Designing a minibinder against an Hpt domain-containing protein

The target is an Hpt (histidine phosphotransfer) domain-containing protein from a Bacteroidota bacterium. The site is a mostly helical surface where nonpolar side chains lie among charged and polar ones.

Target sequence: MSLPRKSRKGYYDLKYVLQVAGTDEGFVLEMVKYFVQNTPVVLQRLKKYCREENWNDLAAEAHKFAPGLSFLGITVLEEKIRRVEDCATEGARHESLPRLVEEIDKTGNEVVNVLKQDFSLE

Starting binder, 87 residues: MTEEEAVLEALDEVAASSEDEEYREFAAELKEEFKRALAEGKGVMEVIIEFKILLKELPEEEAEFYRREGSAIAHELVKKVEEKLAQ

Modelled complex:
């Protein structure tokens, strides 16, 4: 059984990270496990910083989170998290930001669940 | 603990896991490179992936040692970080 390579809904696509890992599918699996474990914590931080209007930490958290989305081909989140980073960097009074963070939280949890199922993770 | 603290702690444990001086020096150098990248604002996942890319791009004359041991280190780092954050 080979590793799942991509989901049908664009929730992930492992093409790039498999190219980086070469034949090291074990590393790819460990990166997926890390993402699944850490993403709920990231989502909570994004919501917290947004509620607190802590734009600096919101931008920094989004900045750190975005590359992993690119590596795992999680296109459903990638554009939104880059937008969050941009808005937070511009500062307060971006009325769309709470809604965008809520969308990221919902979709991020969906991606985590799909990864758990496809990779048989708990 | 933060993800950044976890990966640096994991590197200390990786370095301590071997009596091989070349391995320990490699792990110590890697830790300093990770510290610089983290200070620039990169996340742990990005730093580890960039390390894997660097290993793949090493010239063949650089030695199989670094490519082999570096790949094993990358695996172990991700596992150790997962364990530390789960506590």

All structures and binding outcomes here are computed from models, not measured. Each candidate is made from, and compared with, the best design so far.

Binder Ile53, in helix 3, rests against target Val20. What happens to binding with I53M?

Prediction: It is roughly unchanged, and the starting design stays. Methionine also rests on Val20, so its length and flexibility seem to add nothing.

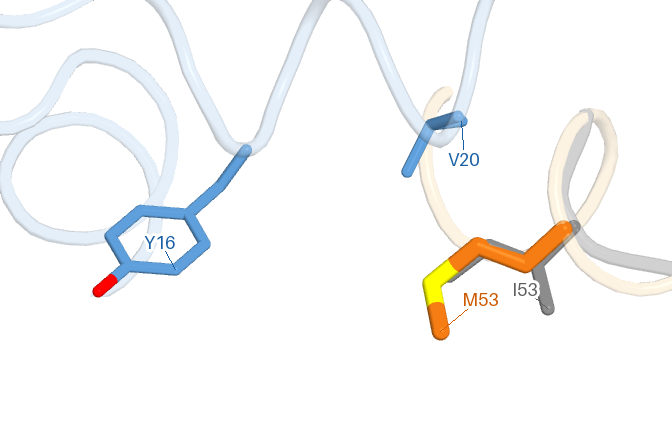
I53M near target Tyr16 and Val20, with the old side chain in gray, the new one in orange and target residues in blue. In every panel, a dashed line is a polar contact in that particular model; the discussion ignores those that don't recur across predictions.

Binder Glu82, in helix 4, contacts target Lys33, Tyr34 and Gln37 and lies near Glu30. Does binding rise after E82Q?

Prediction: Yes, it rises, and E82Q is carried forward. Glutamine keeps those neighbors and hydrogen bonds to Glu30. The likely benefit is that a neutral amide of similar size turns repulsion between two acids into a favorable contact.

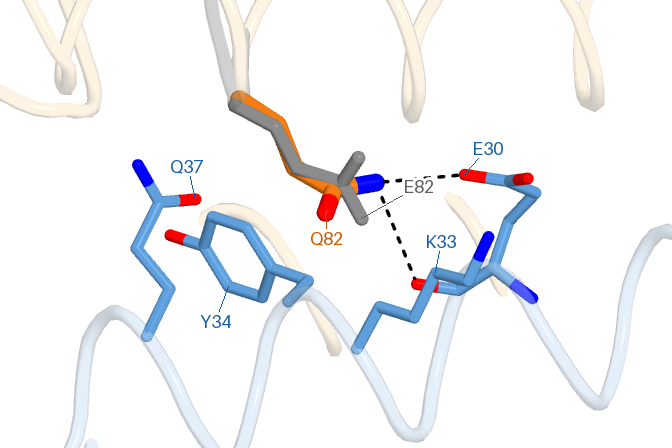
E82Q with target Glu30, Lys33, Tyr34 and Gln37.

Binder Gly43, in a loop, grazes target Lys64. In helix 3, Lys52 forms a salt bridge with target Asp24 and leans on Phe27, while Lys56 hydrogen bonds to the Gln19 backbone. What is the consequence of G43N+K52H+K56T?

Prediction: Greatly reduced binding, so all three are dropped. Asn43 bonds to the Lys64 backbone, His52 replaces the salt bridge with a hydrogen bond, and Thr56 only skims Val20. Binder Glu3 also loses target Asn38 and Arg45. Lost charge pairs or a disturbed loop could be responsible, but this candidate cannot separate them.

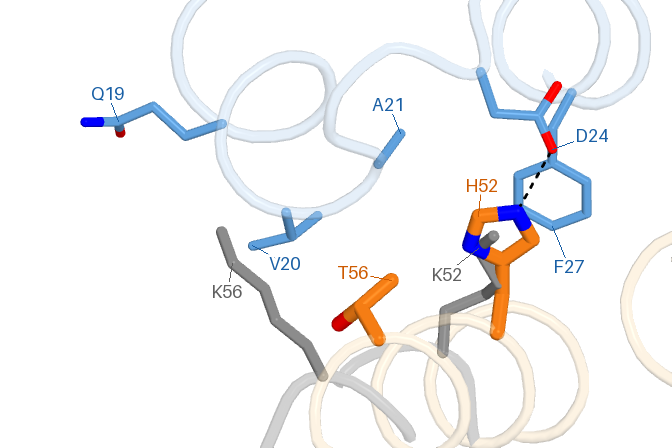
K52H+K56T with target Gln19, Val20, Ala21, Asp24 and Phe27.

Binder Met45, in helix 3, nestles among target Met31, Tyr34, Phe35, Gly68 and Leu72. Is binding increased, decreased or unchanged by M45F?

Prediction: Increased, and M45F joins the best design so far. The ring keeps those contacts and reaches Phe71, while binder Ile48 gains Met31 and Ile53 gains Phe71. A larger, rigid hydrophobe probably fills this aromatic-lined pocket more completely.

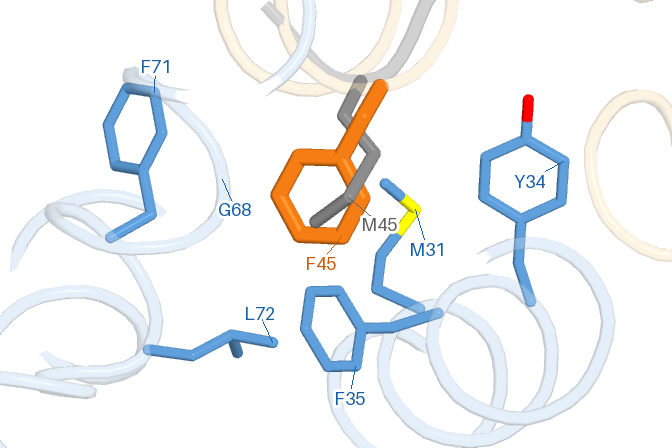
M45F with target Met31, Tyr34, Phe35, Gly68, Phe71 and Leu72.

In binder helix 1, Glu3 touches target Asn38 and pairs with Arg45, and Glu4 pairs with Lys64. Binder Lys52 still meets Asp24 and Phe27. In what direction, if any, would E3A+E4I+K52R move binding?

Prediction: Sharply downward, and none is kept. Ala3 touches Tyr34, Ile4 finds no lasting partner, and Arg52 lies against Val20, Ala21 and Phe27, bonding to the Ala21 backbone. Arginine retains the charge but not the pairing with Asp24. Losing all these salt bridges together may explain the drop.

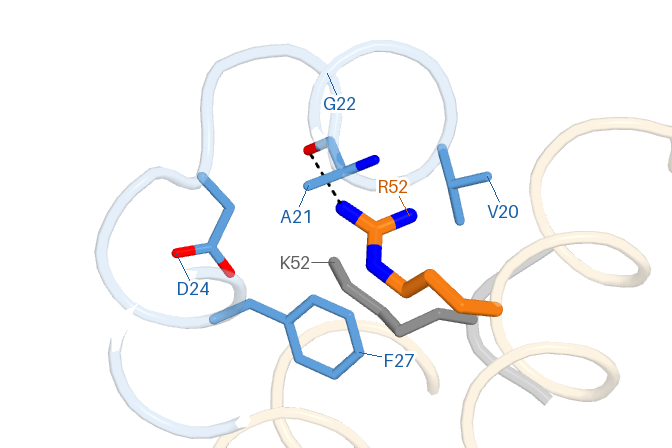
K52R with target Val20, Ala21, Gly22, Asp24 and Phe27.

Binder Phe45 fills its pocket, Ile53 touches target Val20 and Phe71, and Gln82 contacts Glu30, Lys33, Tyr34 and Gln37. Would F45H+I53Y+Q82N be expected to raise or lower binding?

Prediction: Lower it, so the set is discarded. His45 loses Phe35 and Phe71, Tyr53 only brushes Val20, and binder Lys52 parts from Asp24, although Asn82 still bonds to Glu30. Poorer nonpolar packing is a plausible cause, but no single mutation can be blamed.

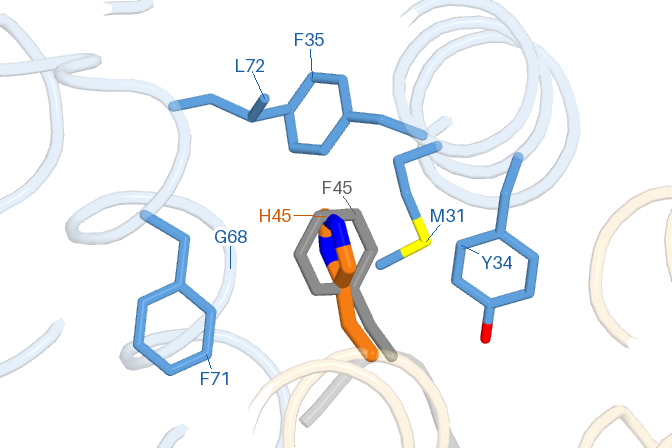
F45H with target Met31, Tyr34, Phe35, Gly68, Phe71 and Leu72.

Binder Glu46, in helix 3, lies on target Pro67. In helix 4, Ala63 has no lasting target contact, and His75 bonds to target Asp24 and touches Gly26 and Phe27. What happens with E46Q+A63G+H75L?

Prediction: Binding improves, and all three are carried forward. Gln46 stays on Pro67, Gly63 remains clear of the target, Leu75 settles against Glu30, and binder Val78 regains contact with Phe27. Removing a charge beside nonpolar Pro67 or repacking helix 4 may help, but the credit belongs to the set.

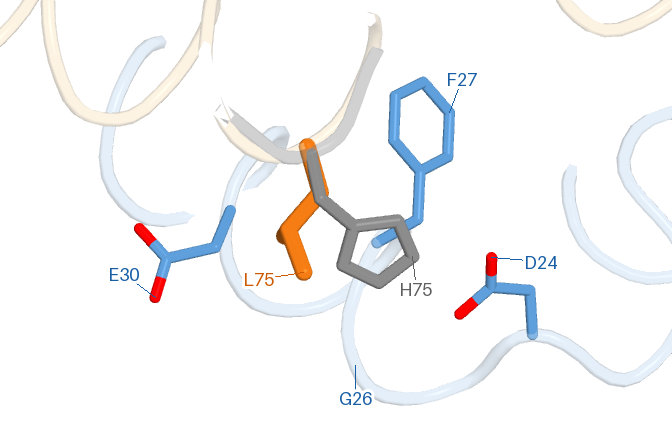
H75L with target Asp24, Gly26, Phe27 and Glu30.

Binder Lys56 hydrogen bonds to the backbone of target Gln19. Does binding rise after K56H?

Prediction: No, it stays flat, and Lys56 remains. Histidine bonds to the Ala21 backbone and touches Gly22, apparently trading one backbone bond for another of similar worth.

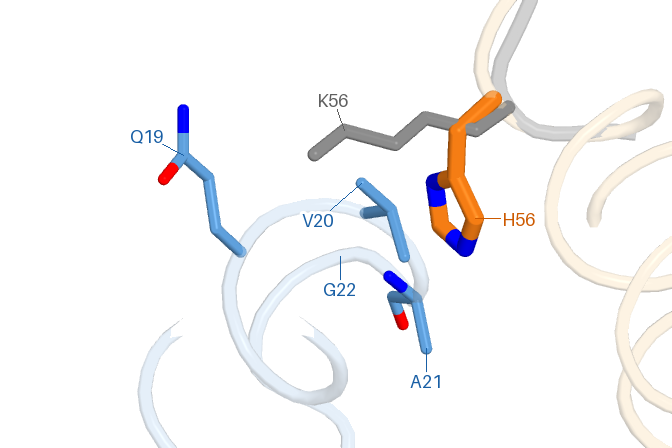
K56H with target Gln19, Val20, Ala21 and Gly22.

Binder Glu3 touches target Asn38 and forms a salt bridge with Arg45. What is the consequence of E3D?

Prediction: Essentially unaltered binding, so Glu3 stays. The shorter acid leaves both partners and hydrogen bonds to Tyr34. Either that compensates or the salt bridge contributes little.

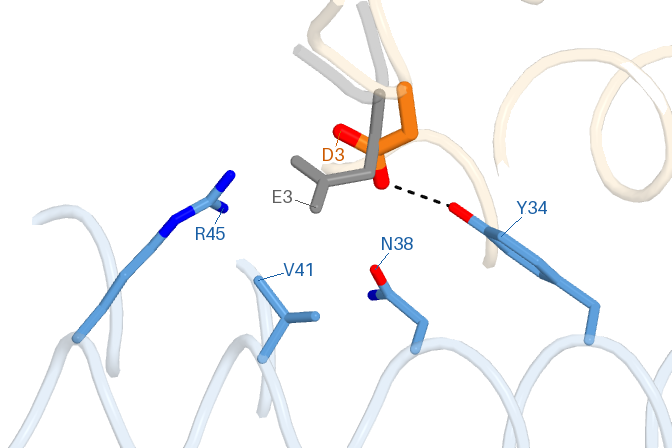
E3D with target Tyr34, Asn38, Val41 and Arg45.

Binder Leu85, near the end of helix 4, lightly touches target Tyr34, Gln37 and Asn38. Is binding increased, decreased or unchanged by L85Y?

Prediction: Decreased, and Leu85 stays. Tyrosine hydrogen bonds to Asn38, but the backbone of binder Gln82 loses its bond to Gln37. The bulky ring may nudge the helix end out of place, costing more than the new bond returns.

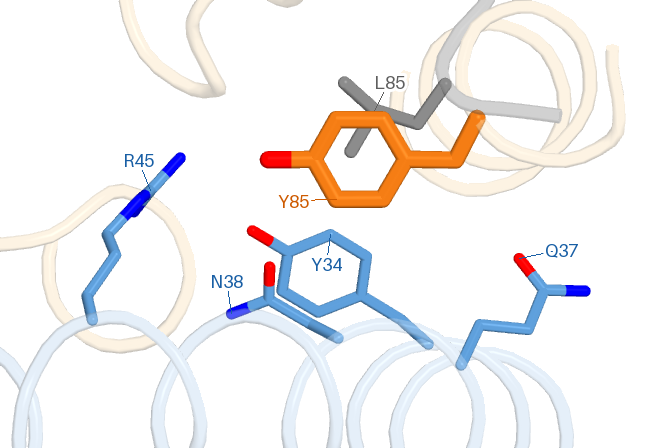
L85Y with target Tyr34, Gln37, Asn38 and Arg45.

Binder Glu4 forms a salt bridge with target Lys64. Which way, if any, would E4N move binding?

Prediction: It stays put, and the mutation is not adopted. Asparagine makes no lasting target contact, which suggests the salt bridge is worth little, as is common for charge pairs exposed to water.

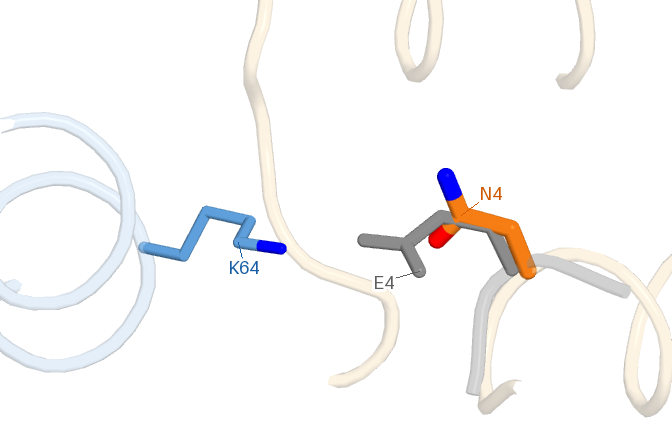
E4N with target Lys64.

Binder Lys42, in the loop before helix 3, is only just in contact with target Lys64. Would K42E be expected to raise or lower binding?

Prediction: Neither, and Lys42 stays. Glutamate is just as loosely in touch with Lys64, probably too far away for the charge reversal to matter.

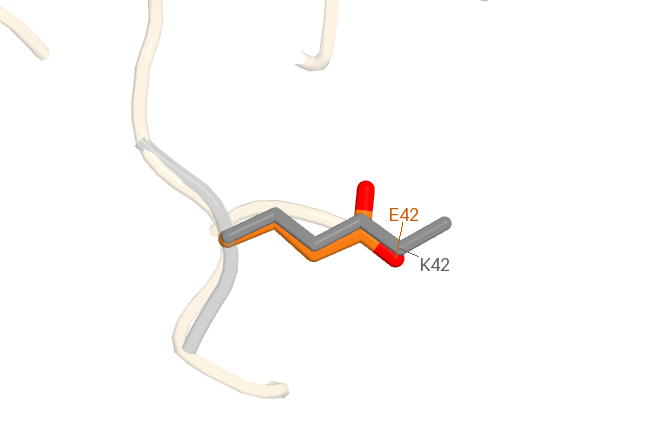
K42E, with no target residue near enough to be drawn.

Binder Val81, in helix 4, sits against target Tyr34. What happens with V81I?

Prediction: Binding is about the same, so Val81 remains. Isoleucine meets the same ring, and its extra carbon finds no new partner.

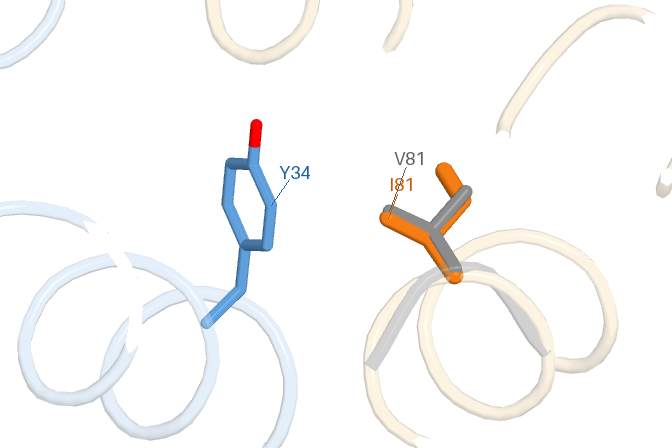
V81I with target Tyr34.

Binder Glu4 is still paired with target Lys64. Does binding rise after E4A?

Prediction: No, it holds level, and Glu4 stays. Alanine, like asparagine, gives up the contact at no evident cost, strengthening the case that this salt bridge is dispensable by itself.

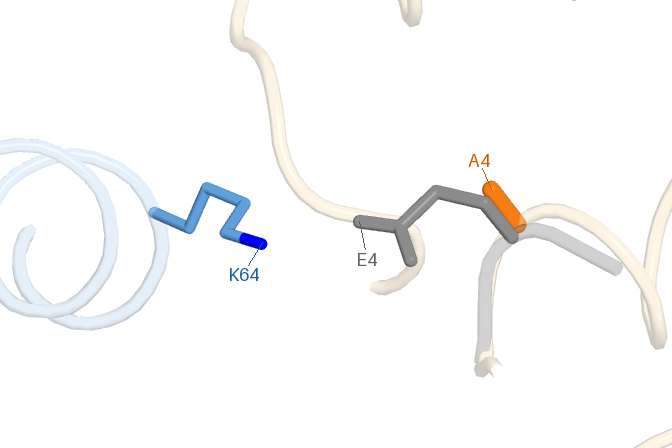
E4A with target Lys64.

Binder Gly43, in the loop, has only a glancing contact with target Lys64. What is the consequence of G43Q?

Prediction: Much weaker binding, so Gly43 stays. Glutamine presses on Lys64, while binder Glu3 loses Asn38 and Arg45 and Ile53 loses Phe71. Glycine may permit a tight turn or a close approach that a side chain disrupts.

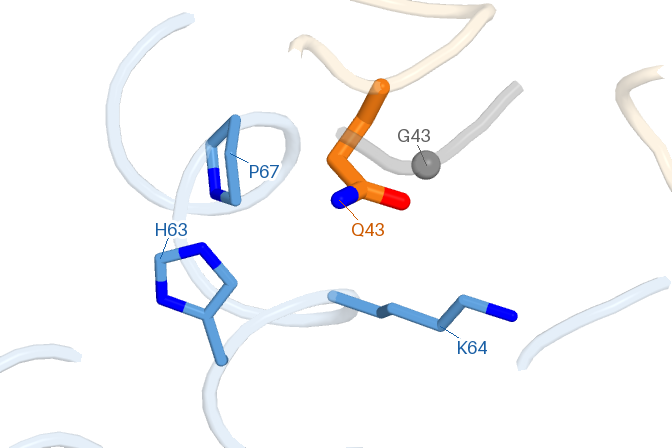
G43Q with target His63, Lys64 and Pro67.

At that same Gly43, beside target Lys64, is binding increased, decreased or unchanged by G43F?

Prediction: Greatly decreased, and Gly43 again stays. The ring lies on Lys64, binder Glu3 loses the same partners, and Phe45 loses Leu72. Polar and aromatic replacements both fare badly, pointing to space or backbone shape, and G43N may have hurt its candidate similarly. Since E3D shed the Glu3 contacts harmlessly, their loss here may be a symptom of a shifted fit.

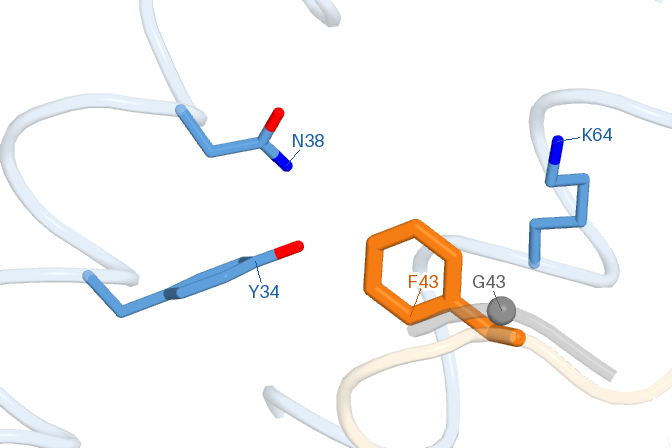
G43F with target Tyr34, Asn38 and Lys64.

The best design overall carries M45F+E46Q+A63G+H75L+E82Q. It is predicted to bind far better than the start, and its interface is modeled with confidence.

Final binder: MTEEEAVLEALDEVAASSEDEEYREFAAELKEEFKRALAEGKGVFQVIIEFKILLKELPEEEGEFYRREGSAIALELVKKVQEKLAQ

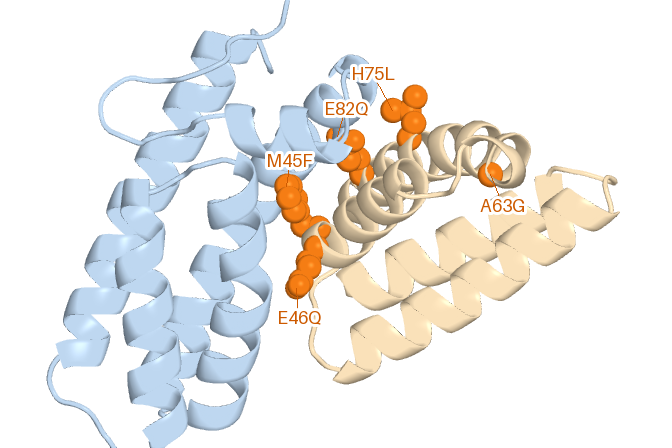
The final complex, with the target in pale blue, the binder in pale orange and side chains that differ from the start as orange spheres.

What does this target want from a binder?

The predictions favor a nonpolar core, with phenylalanine at binder position 45 among target Met31, Tyr34, Gly68, Phe71 and Leu72. Around it, binder Ile48, Ile49, Ala74 and Val78 cover target Phe27, while aliphatic side chains at 53 and 81 meet Val20 and Tyr34. Enlarging those last two with methionine and isoleucine, respectively, brings no predicted gain.

At the rim, the predictions favor a neutral amide at binder position 82, beside target Glu30. Binder Gln46, Gly63 and Leu75 are supported only as a group. Lys52 is prudent to keep, since every candidate that lost its salt bridge with target Asp24 fared worse, though it was never changed alone. Binder positions 3, 4, 42 and 56 tolerate the single mutations tried.

The models argue against an acid at binder position 82, tyrosine at 85, stripping several salt bridges together and, most clearly, replacing Gly43. A new hydrogen bond or contact does not guarantee better predicted binding when it unsettles the fit elsewhere.